Side-chain preferences of a minibinder against an actinomycete polyketide cyclase family protein

The target is a polyketide cyclase/dehydrase/lipid transport protein from Actinomycetes.

Target sequence: MIEVHTDLPGDVATVLDVSLDLDVERAAGRRHRVRPVPAGPGSRTSGRIGAGERVRWSLRLYGLVPLRHTTQILEVVEHAPGGGASFVDTMVSGAFASFRHEHLFEPLSPAPDGSPRTRSTDRMTWTSPLGPLGRLADALFVRRTLEGLLEDRNAEIARCLRA

Starting minibinder sequence: RKAIRHRLTLEYDEEKDAYLLRLIVFDGDEDDDEEEEIEIYISAKNPAMQKVLDLFLREVSKLDPNDEDYDDRVLFYFAALQAAVEVLDAMQ

Backbone model:
């Protein structure tokens, strides 16, 4: 399990909106060659996504091994103004046995200049395919790859929020 | 139809005394003509490399080719083998 906390400029609604934008995800994924690709009817590759939507990802494992990974947003929860928000995505097809990514957003005390701030929490849980090769991949590169993707994603979200 | 397909080949290279494992990937989500080839040389003289190759072949043989995740699972296992061989090579 990976858990990352990131303090971001902006109110919860704005941070949530940026976090659901596939154009932000595409920019964030450039270093690891991760991007949304067409996956069939109802699939989008740009713009804001919401509950029930699926996204097919093109990505590279261990440098150059191409892979596909399809996620679906299960729920998006927004509380009253001034409250928190969350959404969850899970794998519907791909190489993992299971994959789940929880996104939590909590309001923080304003910055010294009075502008709003939000704490974003990412909780990522996965199970690699059963057997010795799955355990080997976990030991050698899977965790590091997922952590790097989260770092790049949070950096790009922050960049968009400062713009 | 699946967006991604693969072909694996394994052959012995007498000059290098090594097995050459080739992965060819066909990706329908990219340009239609795009193929990618990734190669791993696995030394026949390195017992640990031979064990990891044997493990790869056994685990792939357990996969159901009709499973919608088959190609992605084979590719995941190939990345695991590649990473393991690179570590073992560095230890020589």

All structures and effects on binding described here are computed estimates, and none has been tested experimentally.

The first candidate has asparagine in place of Asp69, a residue in the binder's second helix that touches target Ser93 and Gly94 and hydrogen-bonds to the Gly94 backbone. For this variant, the predicted interface is stronger. Asparagine keeps the same contacts, so the benefit may come from removing a charge beside the target backbone. This design becomes the template, the best so far, on which further mutations are made.

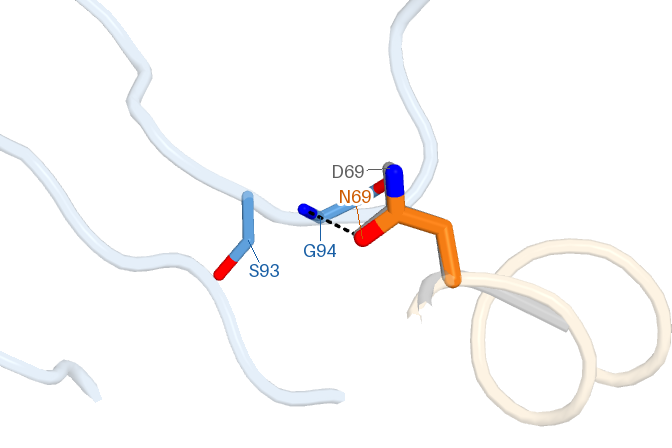
Asparagine in place of Asp69 beside target Ser93 and Gly94, with the old side chain gray, the new one orange and target residues blue. Throughout, dashed lines are the polar contacts of just the one model drawn; the text follows the consensus of the predictions, so the two can differ.

Asparagine next takes the place of Asp72, which lies against target Leu67, Arg68, Gly94 and Ala95 and hydrogen-bonds to the Arg68 backbone. This binder is expected to engage the target about as tightly as the template does. The amide preserves these interactions, suggesting that the charge is dispensable. The template retains Asp72.

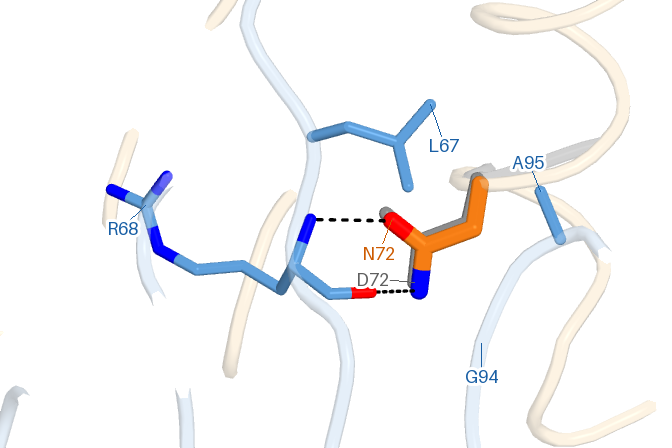
Asparagine in place of Asp72, with target Leu67, Arg68, Gly94 and Ala95.

Aspartate in place of Glu68 shortens a loop residue that only grazes target Val92 and Ser93. Carrying it, the binder is essentially unchanged in predicted binding. Asp68 makes no lasting target contact, consistent with a peripheral position, and is not kept.

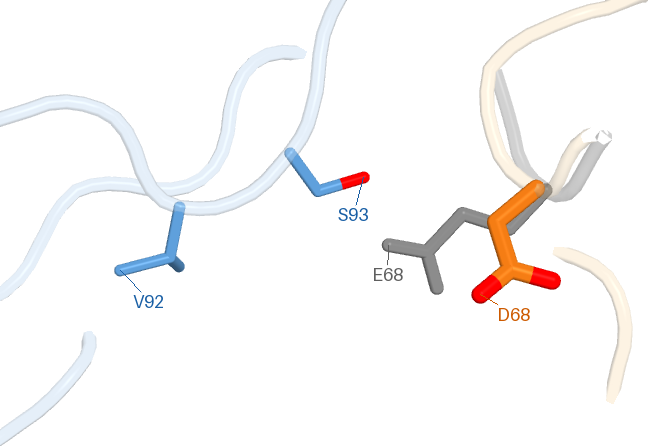
Aspartate in place of Glu68, with target Val92 and Ser93.

Leucine in place of Ala3 enlarges a loop residue just within reach of target Arg56. For this mutation, the prediction is little change. Leucine likewise only brushes Arg56, so its extra bulk apparently finds little to cover, and Ala3 stays.

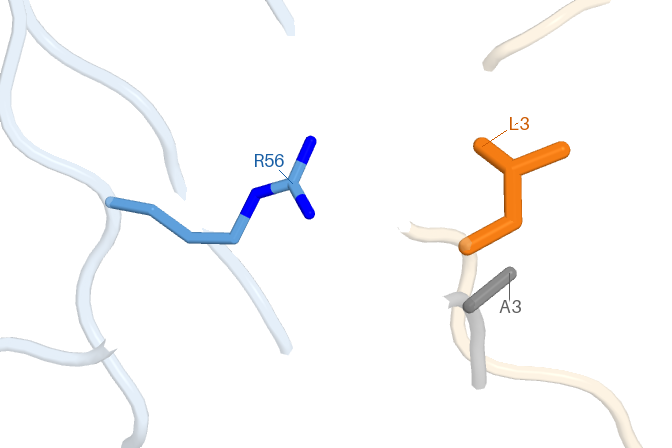
Leucine in place of Ala3, with target Arg56.

Threonine in place of Asn69 removes the amide that rests on target Ser93 and Gly94 and bonds to the Gly94 backbone. The variant's computed affinity is lower than the template's. Threonine scarcely reaches Gly94, and binder Asp72 loses its hold on target Arg68, including the backbone hydrogen bond. The branched side chain may be too short for this site, and Asn69 is retained.

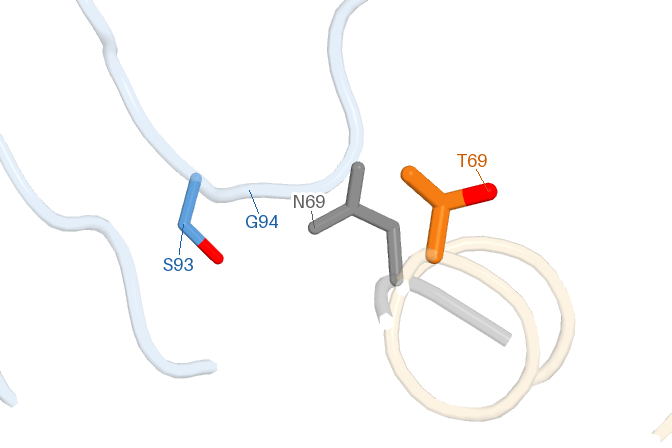
Threonine in place of Asn69, with target Ser93 and Gly94.

The next candidate combines tryptophan in place of Ile4 with aspartate in place of Glu86. Ile4, on the first strand, touches target Pro66 and Arg68, while Glu86, on the second helix, contacts and hydrogen-bonds to target Tyr62. For this variant, the modeled interface binds better. Trp4 adds target Leu67 to the isoleucine's contacts, and Asp86 preserves both interactions with Tyr62. Binder Phe78, Gln82 and Val87 also gain contacts with target Val65, Leu64 and Leu140, respectively. The broad indole plausibly covers the target strand more fully, but neither mutation is tested alone. Both enter the template.

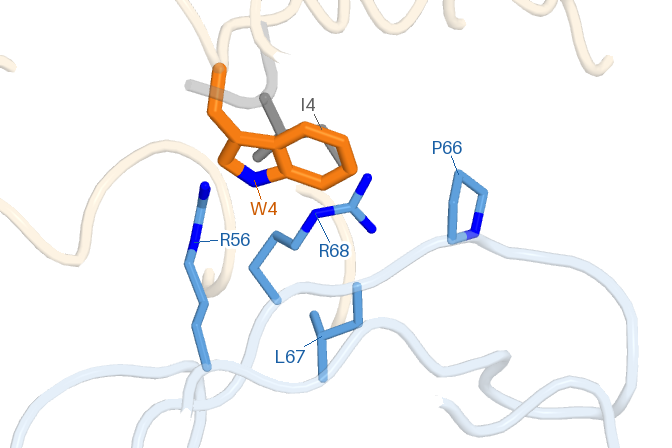
Tryptophan in place of Ile4, with target Arg56, Pro66, Leu67 and Arg68.

Glycine then takes the place of Ala3, which now has no persistent target contact. The binder bearing it is predicted to engage the target less tightly than the template does. Gly3 makes glancing contact with target Arg56 and Arg68, which does not explain the loss, though a more flexible backbone beside binder Trp4 might. Alanine is kept.

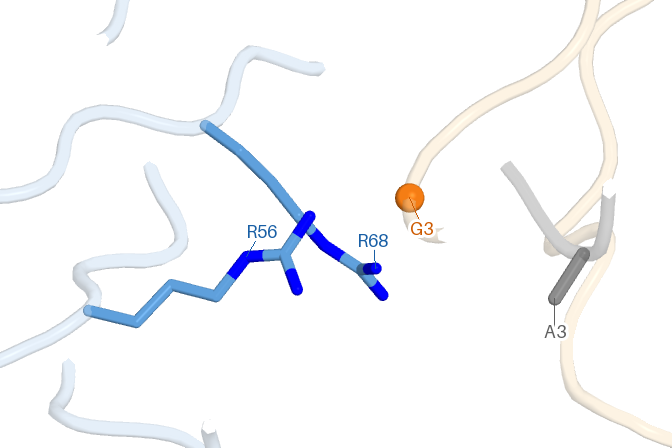
Glycine in place of Ala3, with target Arg56 and Arg68 and the old binder laid onto the new pose.

Glutamate in place of Leu23 comes together with glutamine in place of Glu36. Leu23, on the second strand, lightly touches target Val65, and Glu36, on the third, forms a salt bridge with target Arg60. Carrying both, the binder is severely impaired in predicted binding. Glu23 has no stable target contact, and Gln36 holds Arg60 by a hydrogen bond alone. Binder Asp29 loses a salt bridge to target Arg56, while binder Phe78 and Ala80 part from target Val65 and Leu133. A charge in a nonpolar site, the lost ion pairs or both could be responsible, and neither mutation is adopted.

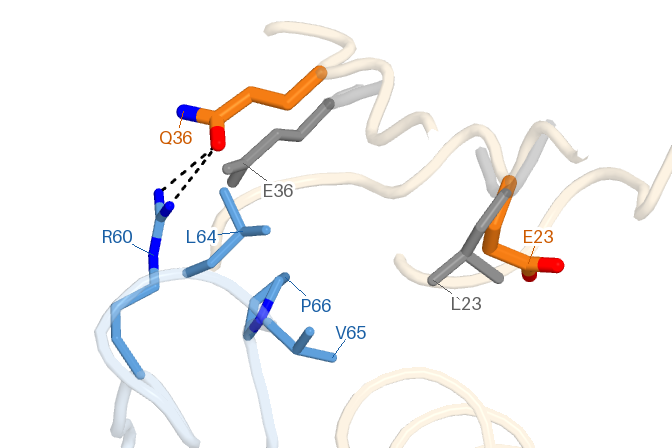
Glutamine in place of Glu36 and glutamate in place of Leu23, with target Arg60, Leu64, Val65 and Pro66.

Methionine in place of Glu59 alters a first-helix residue that leans on target Leu133. The prediction for this mutation is weakened binding. Methionine touches the same leucine, so the contacts offer no explanation, and the template keeps glutamate.

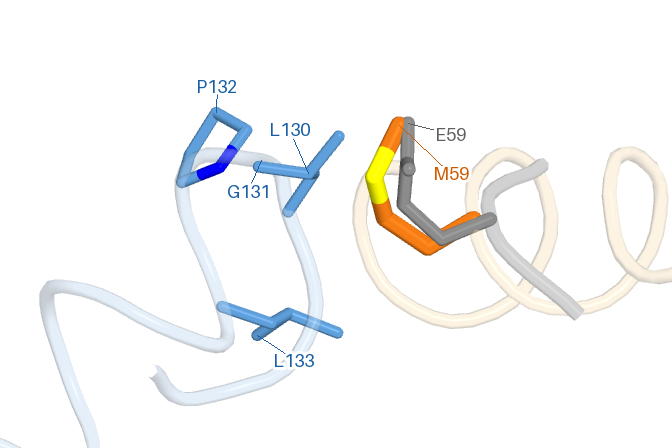
Methionine in place of Glu59, with target Leu130, Gly131, Pro132 and Leu133.

Another candidate has histidine in place of Asn69 and aspartate in place of Tyr77. Asn69 engages target Ser93 and Gly94, while Tyr77, on the same helix, covers target Pro129 and Leu133 and hydrogen-bonds to the Leu130 backbone. The expected affinity is far lower than the template's. The binder cannot be placed reliably on the target, so its new contacts are unknown. A carboxylate facing this nonpolar patch is a plausible cause, although histidine may contribute. Both are discarded.

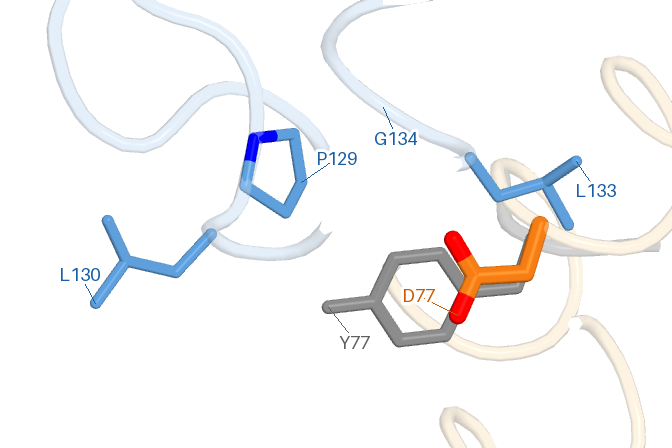
Aspartate in place of Tyr77, with target Pro129, Leu130, Leu133 and Gly134.

Glutamate in place of Arg73 reverses the charge of a second-helix residue that touches target Ala95 and hydrogen-bonds to the backbone of Ala95 and Phe96. For this variant, the predicted interface is much weaker. Glu73 hardly meets Ala95, binder Asn69 no longer packs against target Ser93 and Gly94, and binder Asp29 loses its salt bridge to target Arg56. The likely reason is that glutamate cannot donate hydrogen bonds to backbone carbonyls as arginine does. Arg73 stays.

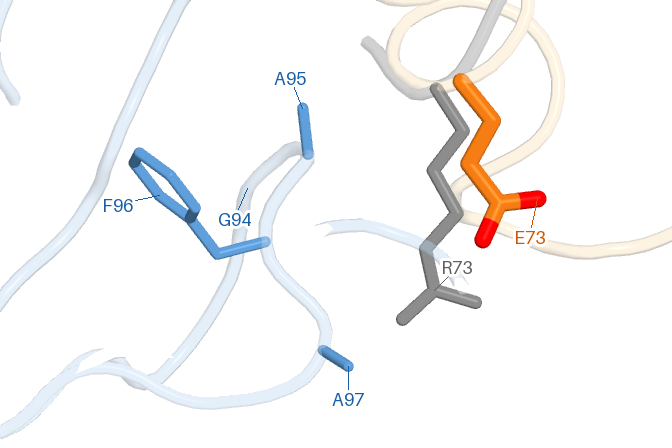
Glutamate in place of Arg73, with target Gly94, Ala95, Phe96 and Ala97.

Glycine in place of Tyr77 deletes the side chain that meets target Pro129, Leu133 and the Leu130 backbone. The binder bearing it is predicted to engage the target more tightly than the template does. Gly77 only skims Leu130 and Leu133, but binder Glu59 shifts from target Leu133 to Leu130 and Pro132, and binder Leu63 also reaches Leu130. Removing the ring may let this target loop settle closer, outweighing the packing lost by binder Asp72 and Phe78 against target Arg68 and Val65. Gly77 joins the template.

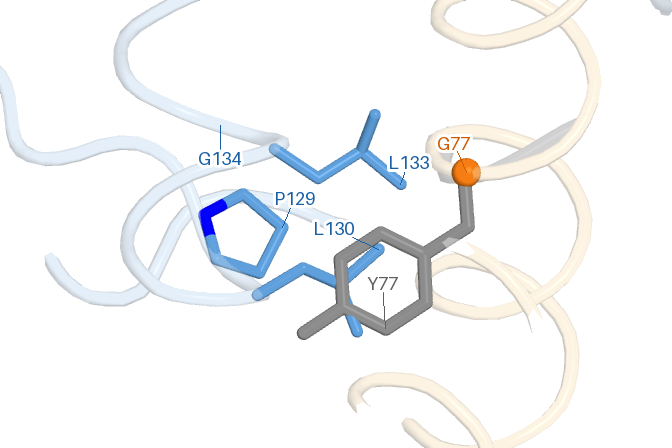
Glycine in place of Tyr77, with target Pro129, Leu130, Leu133 and Gly134.

Serine in place of Ala79 adds a hydroxyl where the second helix meets target Leu61 and Val65. Carrying it, the binder is about unchanged in computed binding. Ser79 keeps only Leu61, binder Phe78 picks up Val65, and binder Glu59 leaves target Pro132. Serine seems small enough to be tolerated, but Ala79 remains.

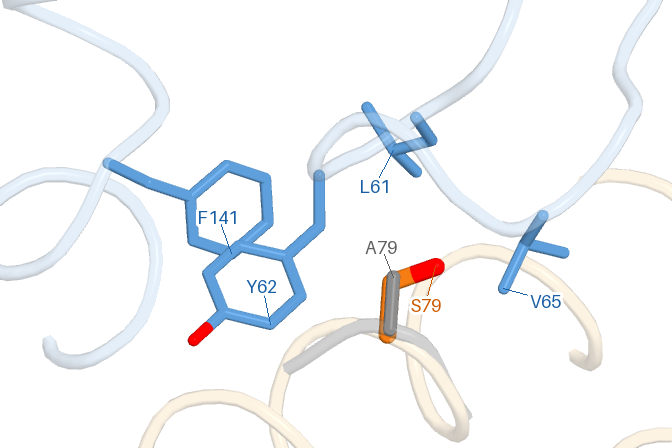
Serine in place of Ala79, with target Leu61, Tyr62, Val65 and Phe141.

Threonine in place of Asn69 recurs on the current template, where asparagine still contacts target Ser93 and bonds to Gly94. This time the prediction is no appreciable change. Threonine again scarcely reaches Gly94, binder Asp72 again loses its hydrogen bond to target Arg68, and binder Glu59 leaves target Pro132. The intervening mutations may have made the interface less dependent on these bonds. Asn69 is kept.

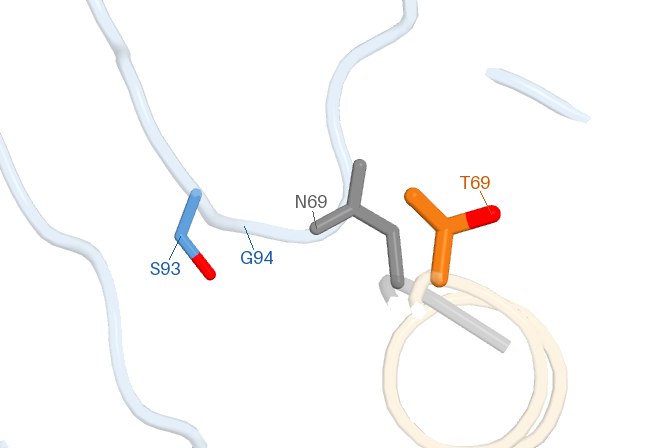
Threonine in place of Asn69, with target Ser93 and Gly94.

Proline is then put in place of Ala79, whose methyl group sits against target Leu61 and Val65. The variant's modeled affinity is far below the template's. No trustworthy bound arrangement emerges. Unlike alanine and serine, proline lacks a backbone amide hydrogen, and it probably distorts the main binding helix. It is not adopted.

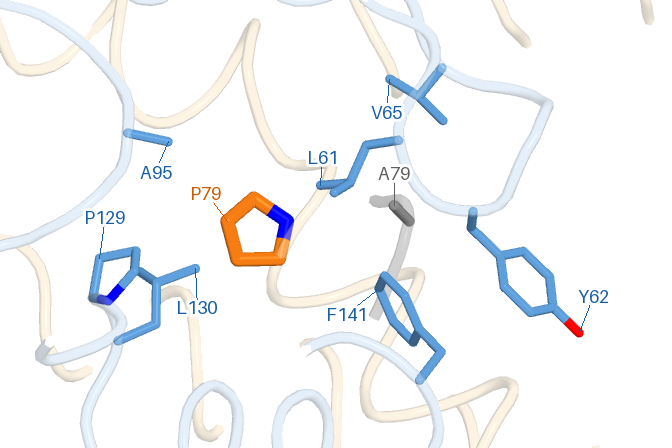
Proline in place of Ala79, laid onto the earlier design's pose, with target Leu61, Tyr62, Val65, Ala95, Pro129, Leu130 and Phe141.

The best design overall carries Trp4, Asn69, Gly77 and Asp86, and is predicted to bind far better than the starting design, with a confidently modeled interface.

Final sequence: RKAWRHRLTLEYDEEKDAYLLRLIVFDGDEDDDEEEEIEIYISAKNPAMQKVLDLFLREVSKLDPNDENYDDRVLFGFAALQAAVDVLDAMQ

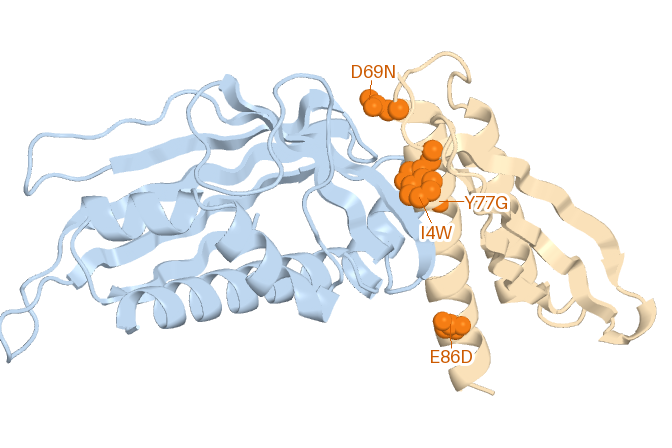
The final complex, with the target pale blue, the binder pale orange and side chains that differ from the start as orange spheres.

The predictions favor a binder whose second helix combines hydrogen bonds to the target backbone with nonpolar packing. The bonds come from arginine at binder position 73, aspartate or asparagine at 72, and asparagine at 69, whose advantage over threonine depends on context. Binder Leu75, Phe76 and Ala83, never varied here, cover a hydrophobic target surface that includes Leu61, Val65, Leu67 and Phe141. Small residues suit the middle of the helix, with glycine at 77 and alanine or serine at 79.

Around this core, the predictions favor binder Trp4 and Asp86 as a pair, together with retention of Leu23, Glu59 and the Glu36 salt bridge to target Arg60. They disfavor glycine at binder position 3 and methionine at 59, and weigh most heavily against glutamate at 73, proline at 79, and the combinations of Glu23 with Gln36 and His69 with Asp77.